# Mutating a minibinder against a PqqD family peptide chaperone

The target was an HPr-rel-A system PqqD family peptide chaperone from Sphingomonadaceae: MPGPVYRAEPAAHRRHIALDTLDLIYHRTSGITHVVAEPVPQILAALEQGQADVTEIVRRLAATHELNRGEAEPVIAARLLELEVAGLVARA

The starting design was a 79-residue minibinder: SSLFIEFLFIFSMYADEEDEDESAPEMKRVLRKLVRLFPKSFDEGKSPEELAEILREFLKDARKAGKFNDSGLEELQNQ

Computed backbone of the complex, before any changes:
Amino acid sequence: MPGPVYRAEPAAHRRHIALDTLDLIYHRTSGITHVVAEPVPQILAALEQGQADVTEIVRRLAATHELNRGEAEPVIAARLLELEVAGLVARA
Amino acid sequence: SSLFIEFLFIFSMYADEEDEDESAPEMKRVLRKLVRLFPKSFDEGKSPEELAEILREFLKDARKAGKFNDSGLEELQNQ
């Protein structure tokens, strides 16, 4: 059974500043500012390439980062749920 | 590059939220001030690069004063 397909909130609807170990994301639609760390910026960048489910997101991340795909999938899935609650991603 | 995924910290607040709670832990107060500076600076027409410099300097000063550190962030998330 395939899992949910996600899309990132459009970049025009958010402002993103990378600081050393933290990133700030202002979500213009909600008026909320989020303080986030790895792997959130990388997940959002992967979704800018197109909507994707967890397996595909992990595949995109593995192309440019060292990670264990089996261990990464449940972690990335949990982060996507948190990002969905925050309004930074949505189910397509 | 290596992507390390053991910790996610999300701290969120509305840009116009009342936030002068002097009883809050110092780490949380630092984060609130950081969050308030970010949207306000856009309203003043600062470039993303100028804003990043201001925010990095703010965090650097907070770390130097002992008000901000990685163990405090881990503690805040676990509560």
């Amino acid at each position: 059974m395939p899992g949910p397909v996600y899309r990132a909130e459009p970049a025009a609807h958010r402002r993103h500043i990378a600081l050393d170990t933290l990133d700030l994301i202002y979500h213009r639609t909600s008026g909320i500012t989020h303080v986030v760390a790895e792997p959130v910026p990388q997940i959002l960048a992967a979704l800018e390439q197109g909507q994707a489910d967890v397996t595909e997101i992990v595949r995109r991340l593995a192309a440019t980062h060292e990670l264990n795909r089996g261990e990464a999938e449940p972690v990335i899935a949990a982060r996507l749920l948190e990002l969905e609650v925050a309004g930074l991603v949505a189910r397509a | 590059s290596s992507l390390f995924i053991e910790f996610l910290f999300i701290f969120s607040m509305y840009a116009d939220e009342e936030d002068e709670d002097e009883s809050a832990p110092e780490m949380k107060r630092v984060l609130r001030k950081l969050v308030r500076l970010f949207p306000k600076s856009f309203d003043e027409g600062k470039s993303p690069e100028e804003l990043a410099e201001i925010l990095r300097e703010f965090l650097k000063d907070a770390r130097k004063a002992g008000k901000f550190n990685d163990s405090g962030l881990e503690e805040l998330q676990n509560q």

The site spanned the target's strands and neighbouring helices. The binder's first strand paired with the target's backbone at Thr33 and Val35, while its first two helices covered a surface including target Arg15, Ile17, Leu19 and Leu24. Its N-terminal loop reached toward target Pro39, Leu61 and Arg79.

All structures and binding outcomes here were computed, not measured. Each variant was made from, and compared with, the baseline, meaning the best design up to that point.

## Phenylalanine 11 to lysine

Changing phenylalanine 11 to lysine reduced predicted binding. In the binder's first strand, Phe11 had rested against target Val35 and hydrogen-bonded to its backbone. Lysine only grazed target Val35 and Glu82, suggesting that a flexible, charged side chain suited this hydrophobic spot poorly.

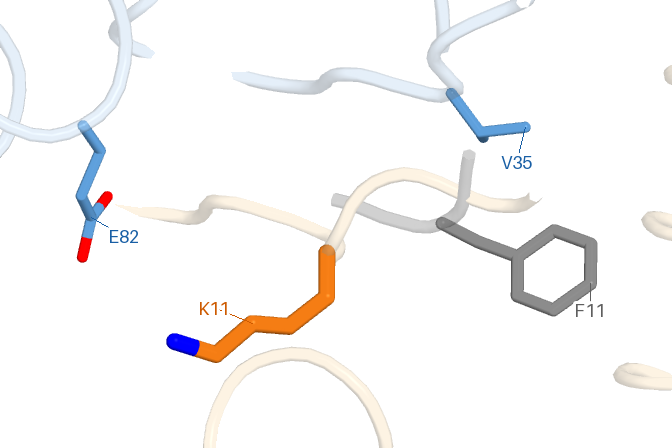
Phenylalanine 11 to lysine, with the old side chain in gray, the new one in orange, and target Val35 and Glu82 in blue. Here and below, any dashes link polar atoms that lie close in one sampled model; the description keeps to bonds found in a majority of the models.

## Arginine 56 to methionine

Computed binding went down sharply with arginine 56 to methionine. From the binder's second helix, arginine had formed a salt bridge with target Asp20 and a hydrogen bond to the backbone of target Ala18. Methionine can supply neither, which may explain why the variant could not be placed reliably.

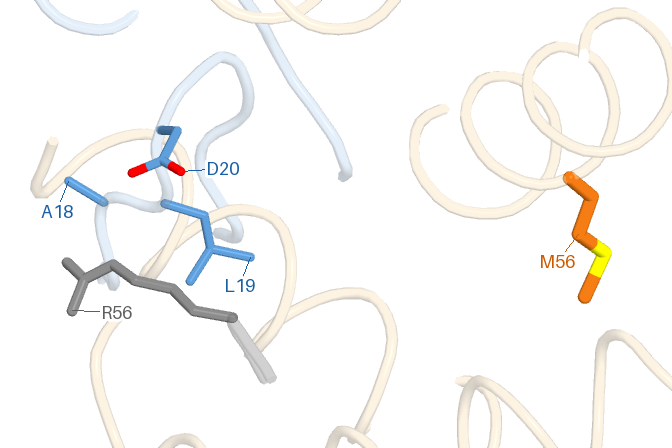
Arginine 56 to methionine, laid onto the earlier design's pose beside target Ala18, Leu19 and Asp20.

## Proline 39 to asparagine

Proline 39 to asparagine greatly improved predicted binding, and this variant became the baseline. Proline, in the binder's first helix, had only brushed target Tyr26 and Thr33. Asparagine hydrogen-bonded to that threonine, and binder Asp43 gained a salt bridge with target Arg15. Both the polar contacts and the removal of a helix-disrupting proline may have helped.

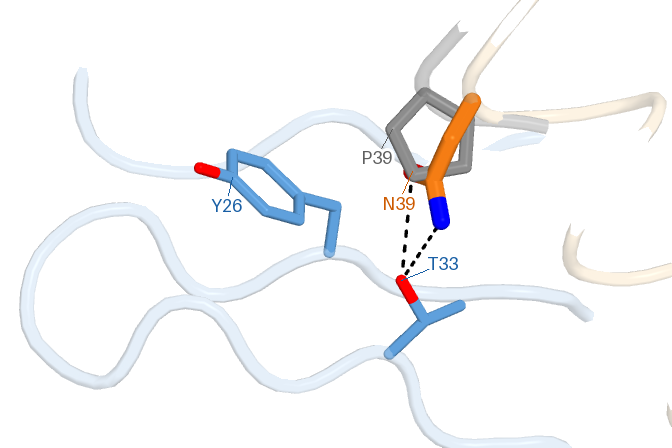
Proline 39 to asparagine, near target Tyr26 and Thr33.

## Phenylalanine 7 to arginine

Predicted binding was essentially unchanged by phenylalanine 7 to arginine, so the baseline stayed. Both residues, in the binder's N-terminal loop, merely skimmed target Glu38 and Pro39. Binder Phe4 gained contact with that glutamate, while binder Asn39 lost its hydrogen bond, hinting that this bond was not asparagine's whole contribution.

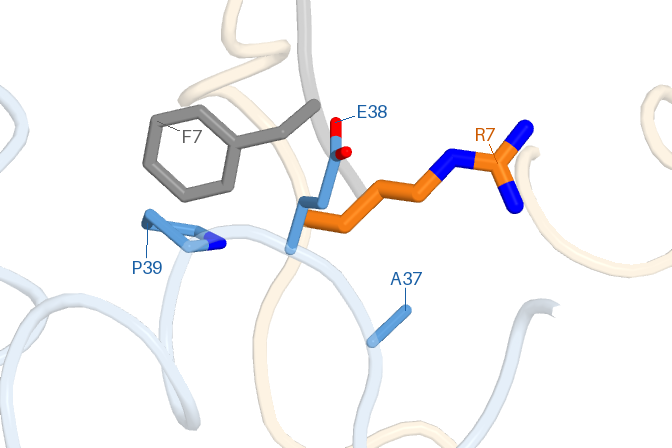
Phenylalanine 7 to arginine near target Ala37, Glu38 and Pro39, with the old binder laid onto the new pose.

## Asparagine 39 to phenylalanine

The modelled interface deteriorated badly with asparagine 39 to phenylalanine. The mutation removed the amide that had bonded to target Thr33, and no dependable pose emerged. A bulky ring probably fitted poorly where a small polar group had sat.

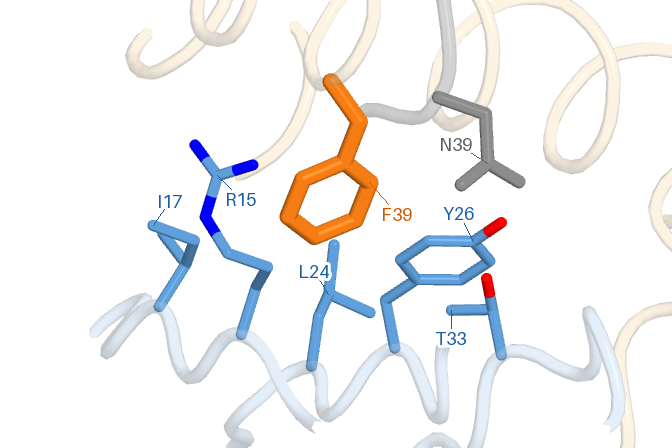
Asparagine 39 to phenylalanine, with target Arg15, Ile17, Leu24, Tyr26 and Thr33.

## Isoleucine 5 to leucine

Isoleucine 5 to leucine left computed binding about level and was not kept. In this baseline the binder's loop residue made only faint contact, with target Glu71 before and target Val75 afterward. Swapping similar hydrophobic side chains apparently mattered little in so loose a setting.

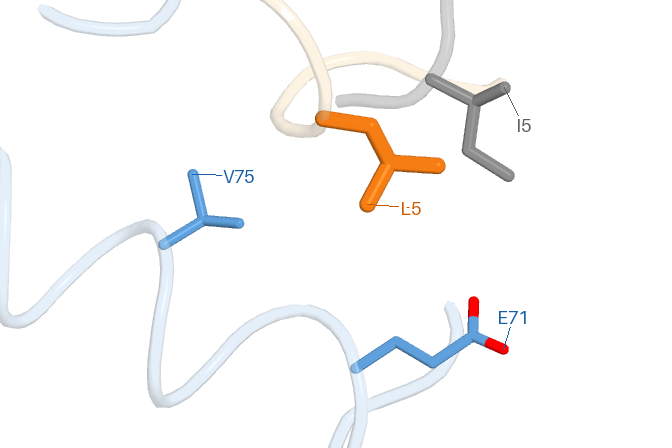
Isoleucine 5 to leucine, beside target Glu71 and Val75.

## Phenylalanine 38 to leucine

With phenylalanine 38 to leucine, predicted binding was greatly reduced. The ring had projected from the binder's first helix onto target Arg15, Ile17, Leu24, Tyr26 and Thr33. The variant's placement was uncertain, but leucine was plausibly too small to span that broad patch.

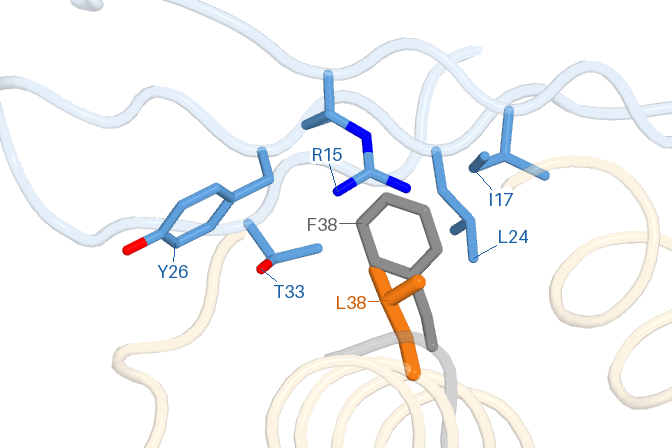
Phenylalanine 38 to leucine, among target Arg15, Ile17, Leu24, Tyr26 and Thr33.

## Phenylalanine 7 to leucine

Computed binding hardly moved with phenylalanine 7 to leucine, and the baseline stood. Like the ring, leucine sat at the fringe of target Glu38 and Pro39. With aromatic, charged and aliphatic residues faring alike, this binder side chain seemed to contribute little.

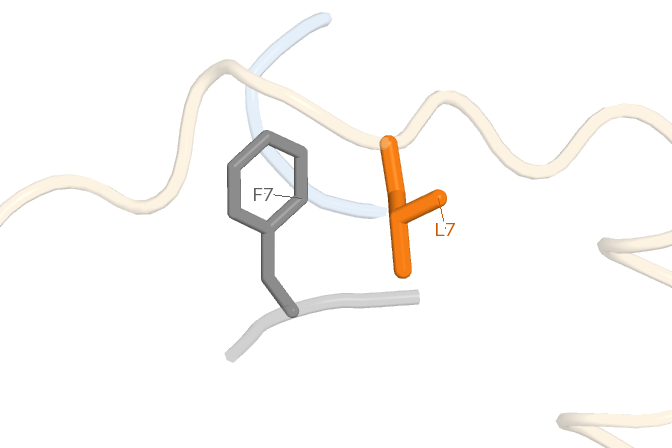
Phenylalanine 7 to leucine, with the old binder laid onto the new pose and no target residue close enough to draw.

## Leucine 31 to tyrosine

The modelled interface improved with leucine 31 to tyrosine, which joined Asn39 in the baseline. Leucine, in the binder's first helix, had scarcely reached target Val35, whereas the longer tyrosine settled against it. Binder Ile5 also nestled against target Pro39, Leu67 and Ile76, although binder Leu3 lost a backbone hydrogen bond with target Glu66. Better hydrophobic coverage in both places may have outweighed that loss.

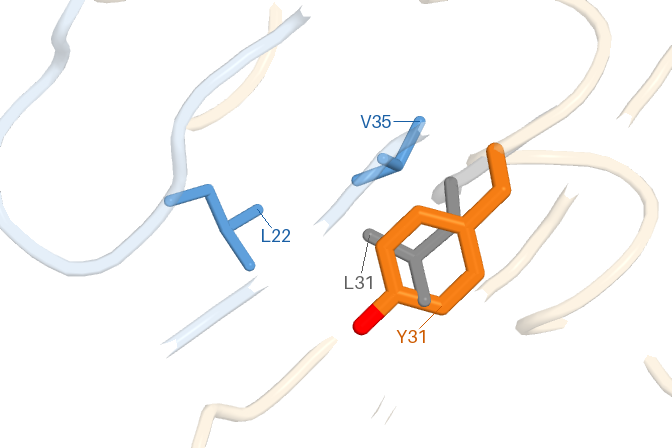
Leucine 31 to tyrosine, near target Leu22 and Val35.

## Phenylalanine 4 to asparagine

Phenylalanine 4 to asparagine made little difference to predicted binding and was not adopted. Either residue in the binder's loop hydrogen-bonded to target Glu38 through its own backbone, which likely made the side chain dispensable.

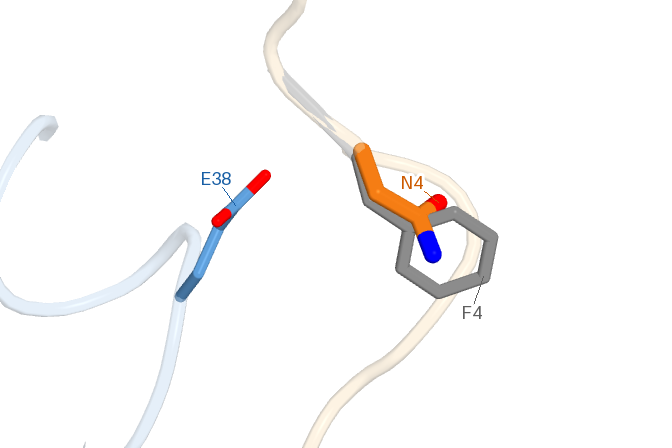
Phenylalanine 4 to asparagine, beside target Glu38.

## Leucine 51 to isoleucine

Computed binding went down with leucine 51 to isoleucine, in the binder's second helix. Both residues leaned on target Ile17, so the local contacts did not explain the drop. Farther away, the binder gained backbone bonds to target Val35 and Ala37, but its Ile5 lost contacts with target Leu67, Ile76 and Arg79.

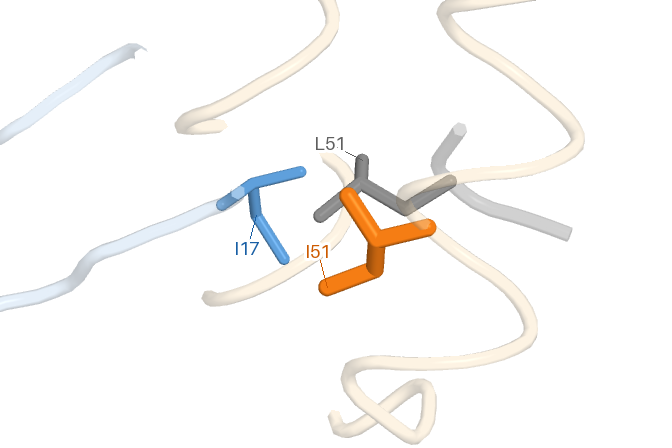
Leucine 51 to isoleucine, next to target Ile17.

## Phenylalanine 9 to leucine

Phenylalanine 9 to leucine reduced predicted binding substantially. From the binder's first strand, the ring had lain across target Val35, Val36 and Ala37, while leucine made only glancing contacts. Binder Ile5 also lost much of its packing, so the larger ring may have helped seat both strand and loop.

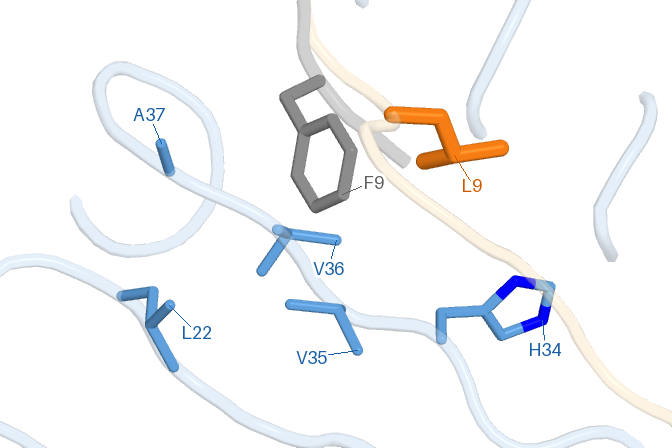
Phenylalanine 9 to leucine, with target Leu22, His34, Val35, Val36 and Ala37.

## Valine 35 to asparagine

Mutating the binder's valine 35 to asparagine sent computed binding steeply down. This first-helix residue stayed against target Thr33 and even gained a hydrogen bond to it. However, binder Asn39 lost its own bond to that threonine, and binder Phe9 slipped off target Ala37. The new bond probably did not repay the cost of burying a polar group in valine's place.

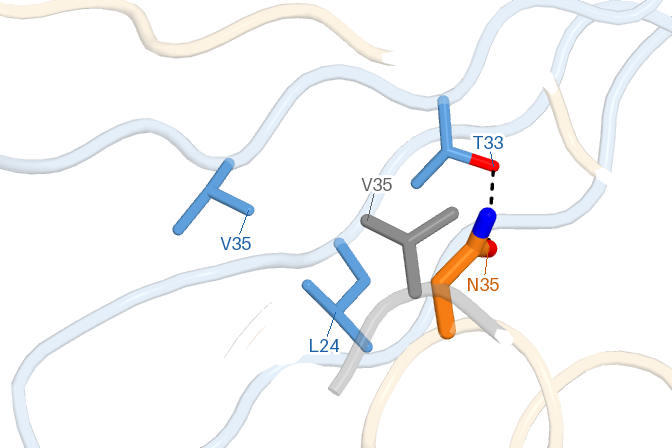
Binder valine 35 to asparagine, facing target Leu24, Thr33 and Val35.

## Phenylalanine 11 to methionine

The modelled interface deteriorated markedly with phenylalanine 11 to methionine. The backbone bond to target Val35 survived, but side-chain packing there disappeared, as did binder Phe9's contact with target Ala37. Strand pairing alone appeared insufficient without the ring.

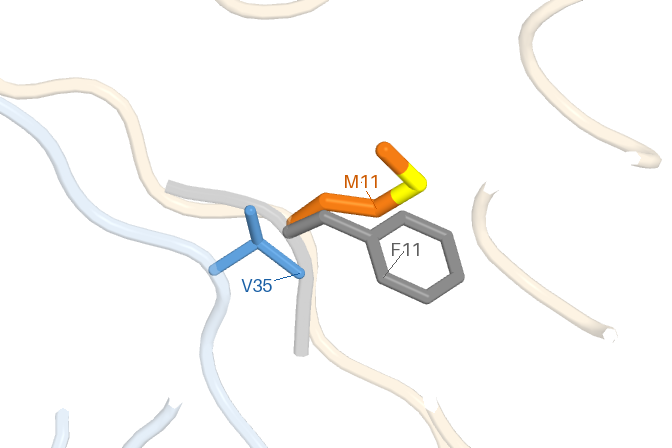
Phenylalanine 11 to methionine, beside target Val35.

## Asparagine 39 to isoleucine

Predicted binding fell far below the baseline with asparagine 39 to isoleucine. The hydrogen bond to target Thr33 gave way to slight contact with target Tyr26 and Thr33, and binder Ile5 lost contacts with target Ala72, Ile76 and Arg79. Alongside proline and phenylalanine, this suggested a preference for a small polar residue here.

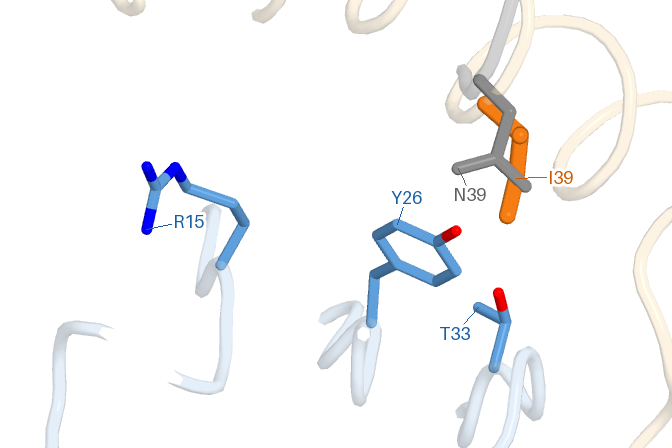
Asparagine 39 to isoleucine, near target Arg15, Tyr26 and Thr33.

## Aspartate 70 to leucine

Aspartate 70 to leucine lowered computed binding. In the binder's third helix, aspartate had touched and hydrogen-bonded to Thr21 in a target loop. Leucine held no lasting contact, presumably because it offered no polar partner for the threonine.

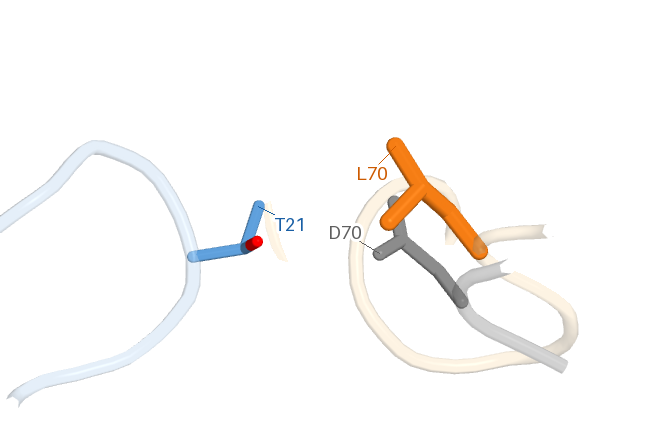
Aspartate 70 to leucine, with target Thr21.

## Phenylalanine 68 to valine

A large drop in predicted binding followed phenylalanine 68 to valine. The ring had extended from a binder loop onto target Leu22, a gap valine seemed too short to bridge. Nearby, binder Asp70 lost its hydrogen bond to target Thr21.

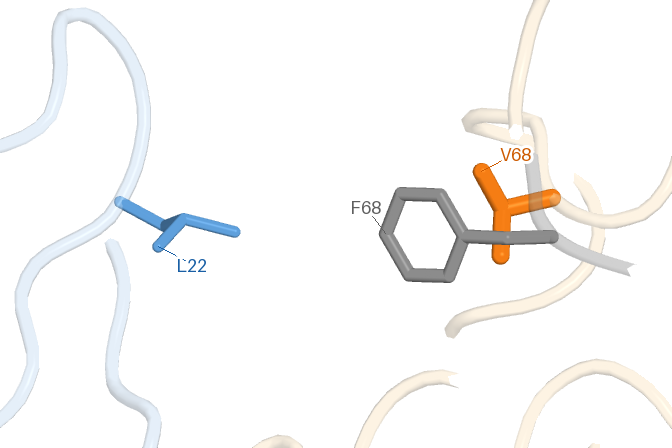
Phenylalanine 68 to valine, near target Leu22.

## Glutamate 6 to valine

Glutamate 6 to valine made the modelled interface much worse. Binder Glu6 and Ile5 had both hydrogen-bonded to target Arg79 through their backbones, and both bonds vanished. Branched valine may have reshaped the binder's loop, at a cost that extra packing by binder Phe9 did not offset.

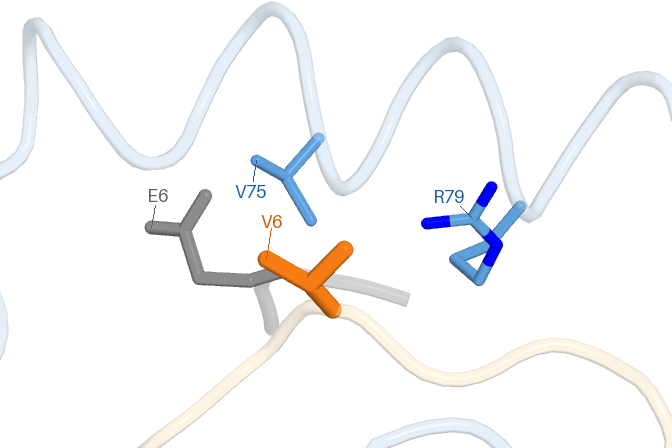
Glutamate 6 to valine, beside target Val75 and Arg79.

## Phenylalanine 11 to leucine

Predicted binding was reduced by phenylalanine 11 to leucine. Like methionine, leucine kept the backbone bond to target Val35 but lost the packing against it, so hydrophobicity alone seemed not to replace the ring. The contacts did not show why leucine cost less than methionine.

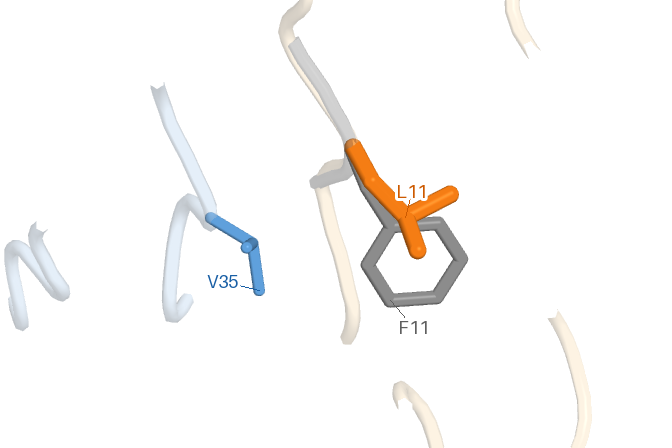
Phenylalanine 11 to leucine, next to target Val35.

## What this target wants from a binder

The best design combined proline 39 to asparagine with leucine 31 to tyrosine, and its predicted binding was far better than the starting design's: SSLFIEFLFIFSMYADEEDEDESAPEMKRVYRKLVRLFNKSFDEGKSPEELAEILREFLKDARKAGKFNDSGLEELQNQ

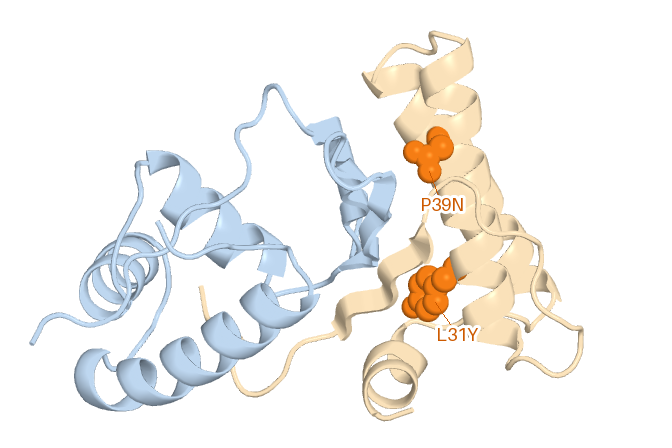
The final complex, with the target in pale blue, the binder in pale orange, and the changed binder side chains, Tyr31 and Asn39, as orange spheres.

The predictions favored a binder strand paired with the target's backbone at Thr33 and Val35, surrounded by aromatic side chains. Binder Phe9, Phe11 and Tyr31 gathered around target Val35, binder Phe38 covered the patch around target Ile17 and Leu24, and binder Phe68 reached target Leu22. Every nonaromatic alternative at those positions did worse.

Polar residues were favored where they had specific partners: binder Asn39 with target Thr33, binder Arg56 with target Asp20, and binder Asp70 with target Thr21. In the binder's N-terminal loop, positions 4 and 7 tolerated the changes tried, while Glu6 was preferred to valine, perhaps to keep the backbone facing target Arg79.

The predictions argued against shrinking the well-packed rings, making those polar residues hydrophobic, or replacing binder Val35 with asparagine for the sake of a hydrogen bond. Even isoleucine in place of binder Leu51 carried a computed cost, suggesting that side-chain shape mattered as well as chemical class.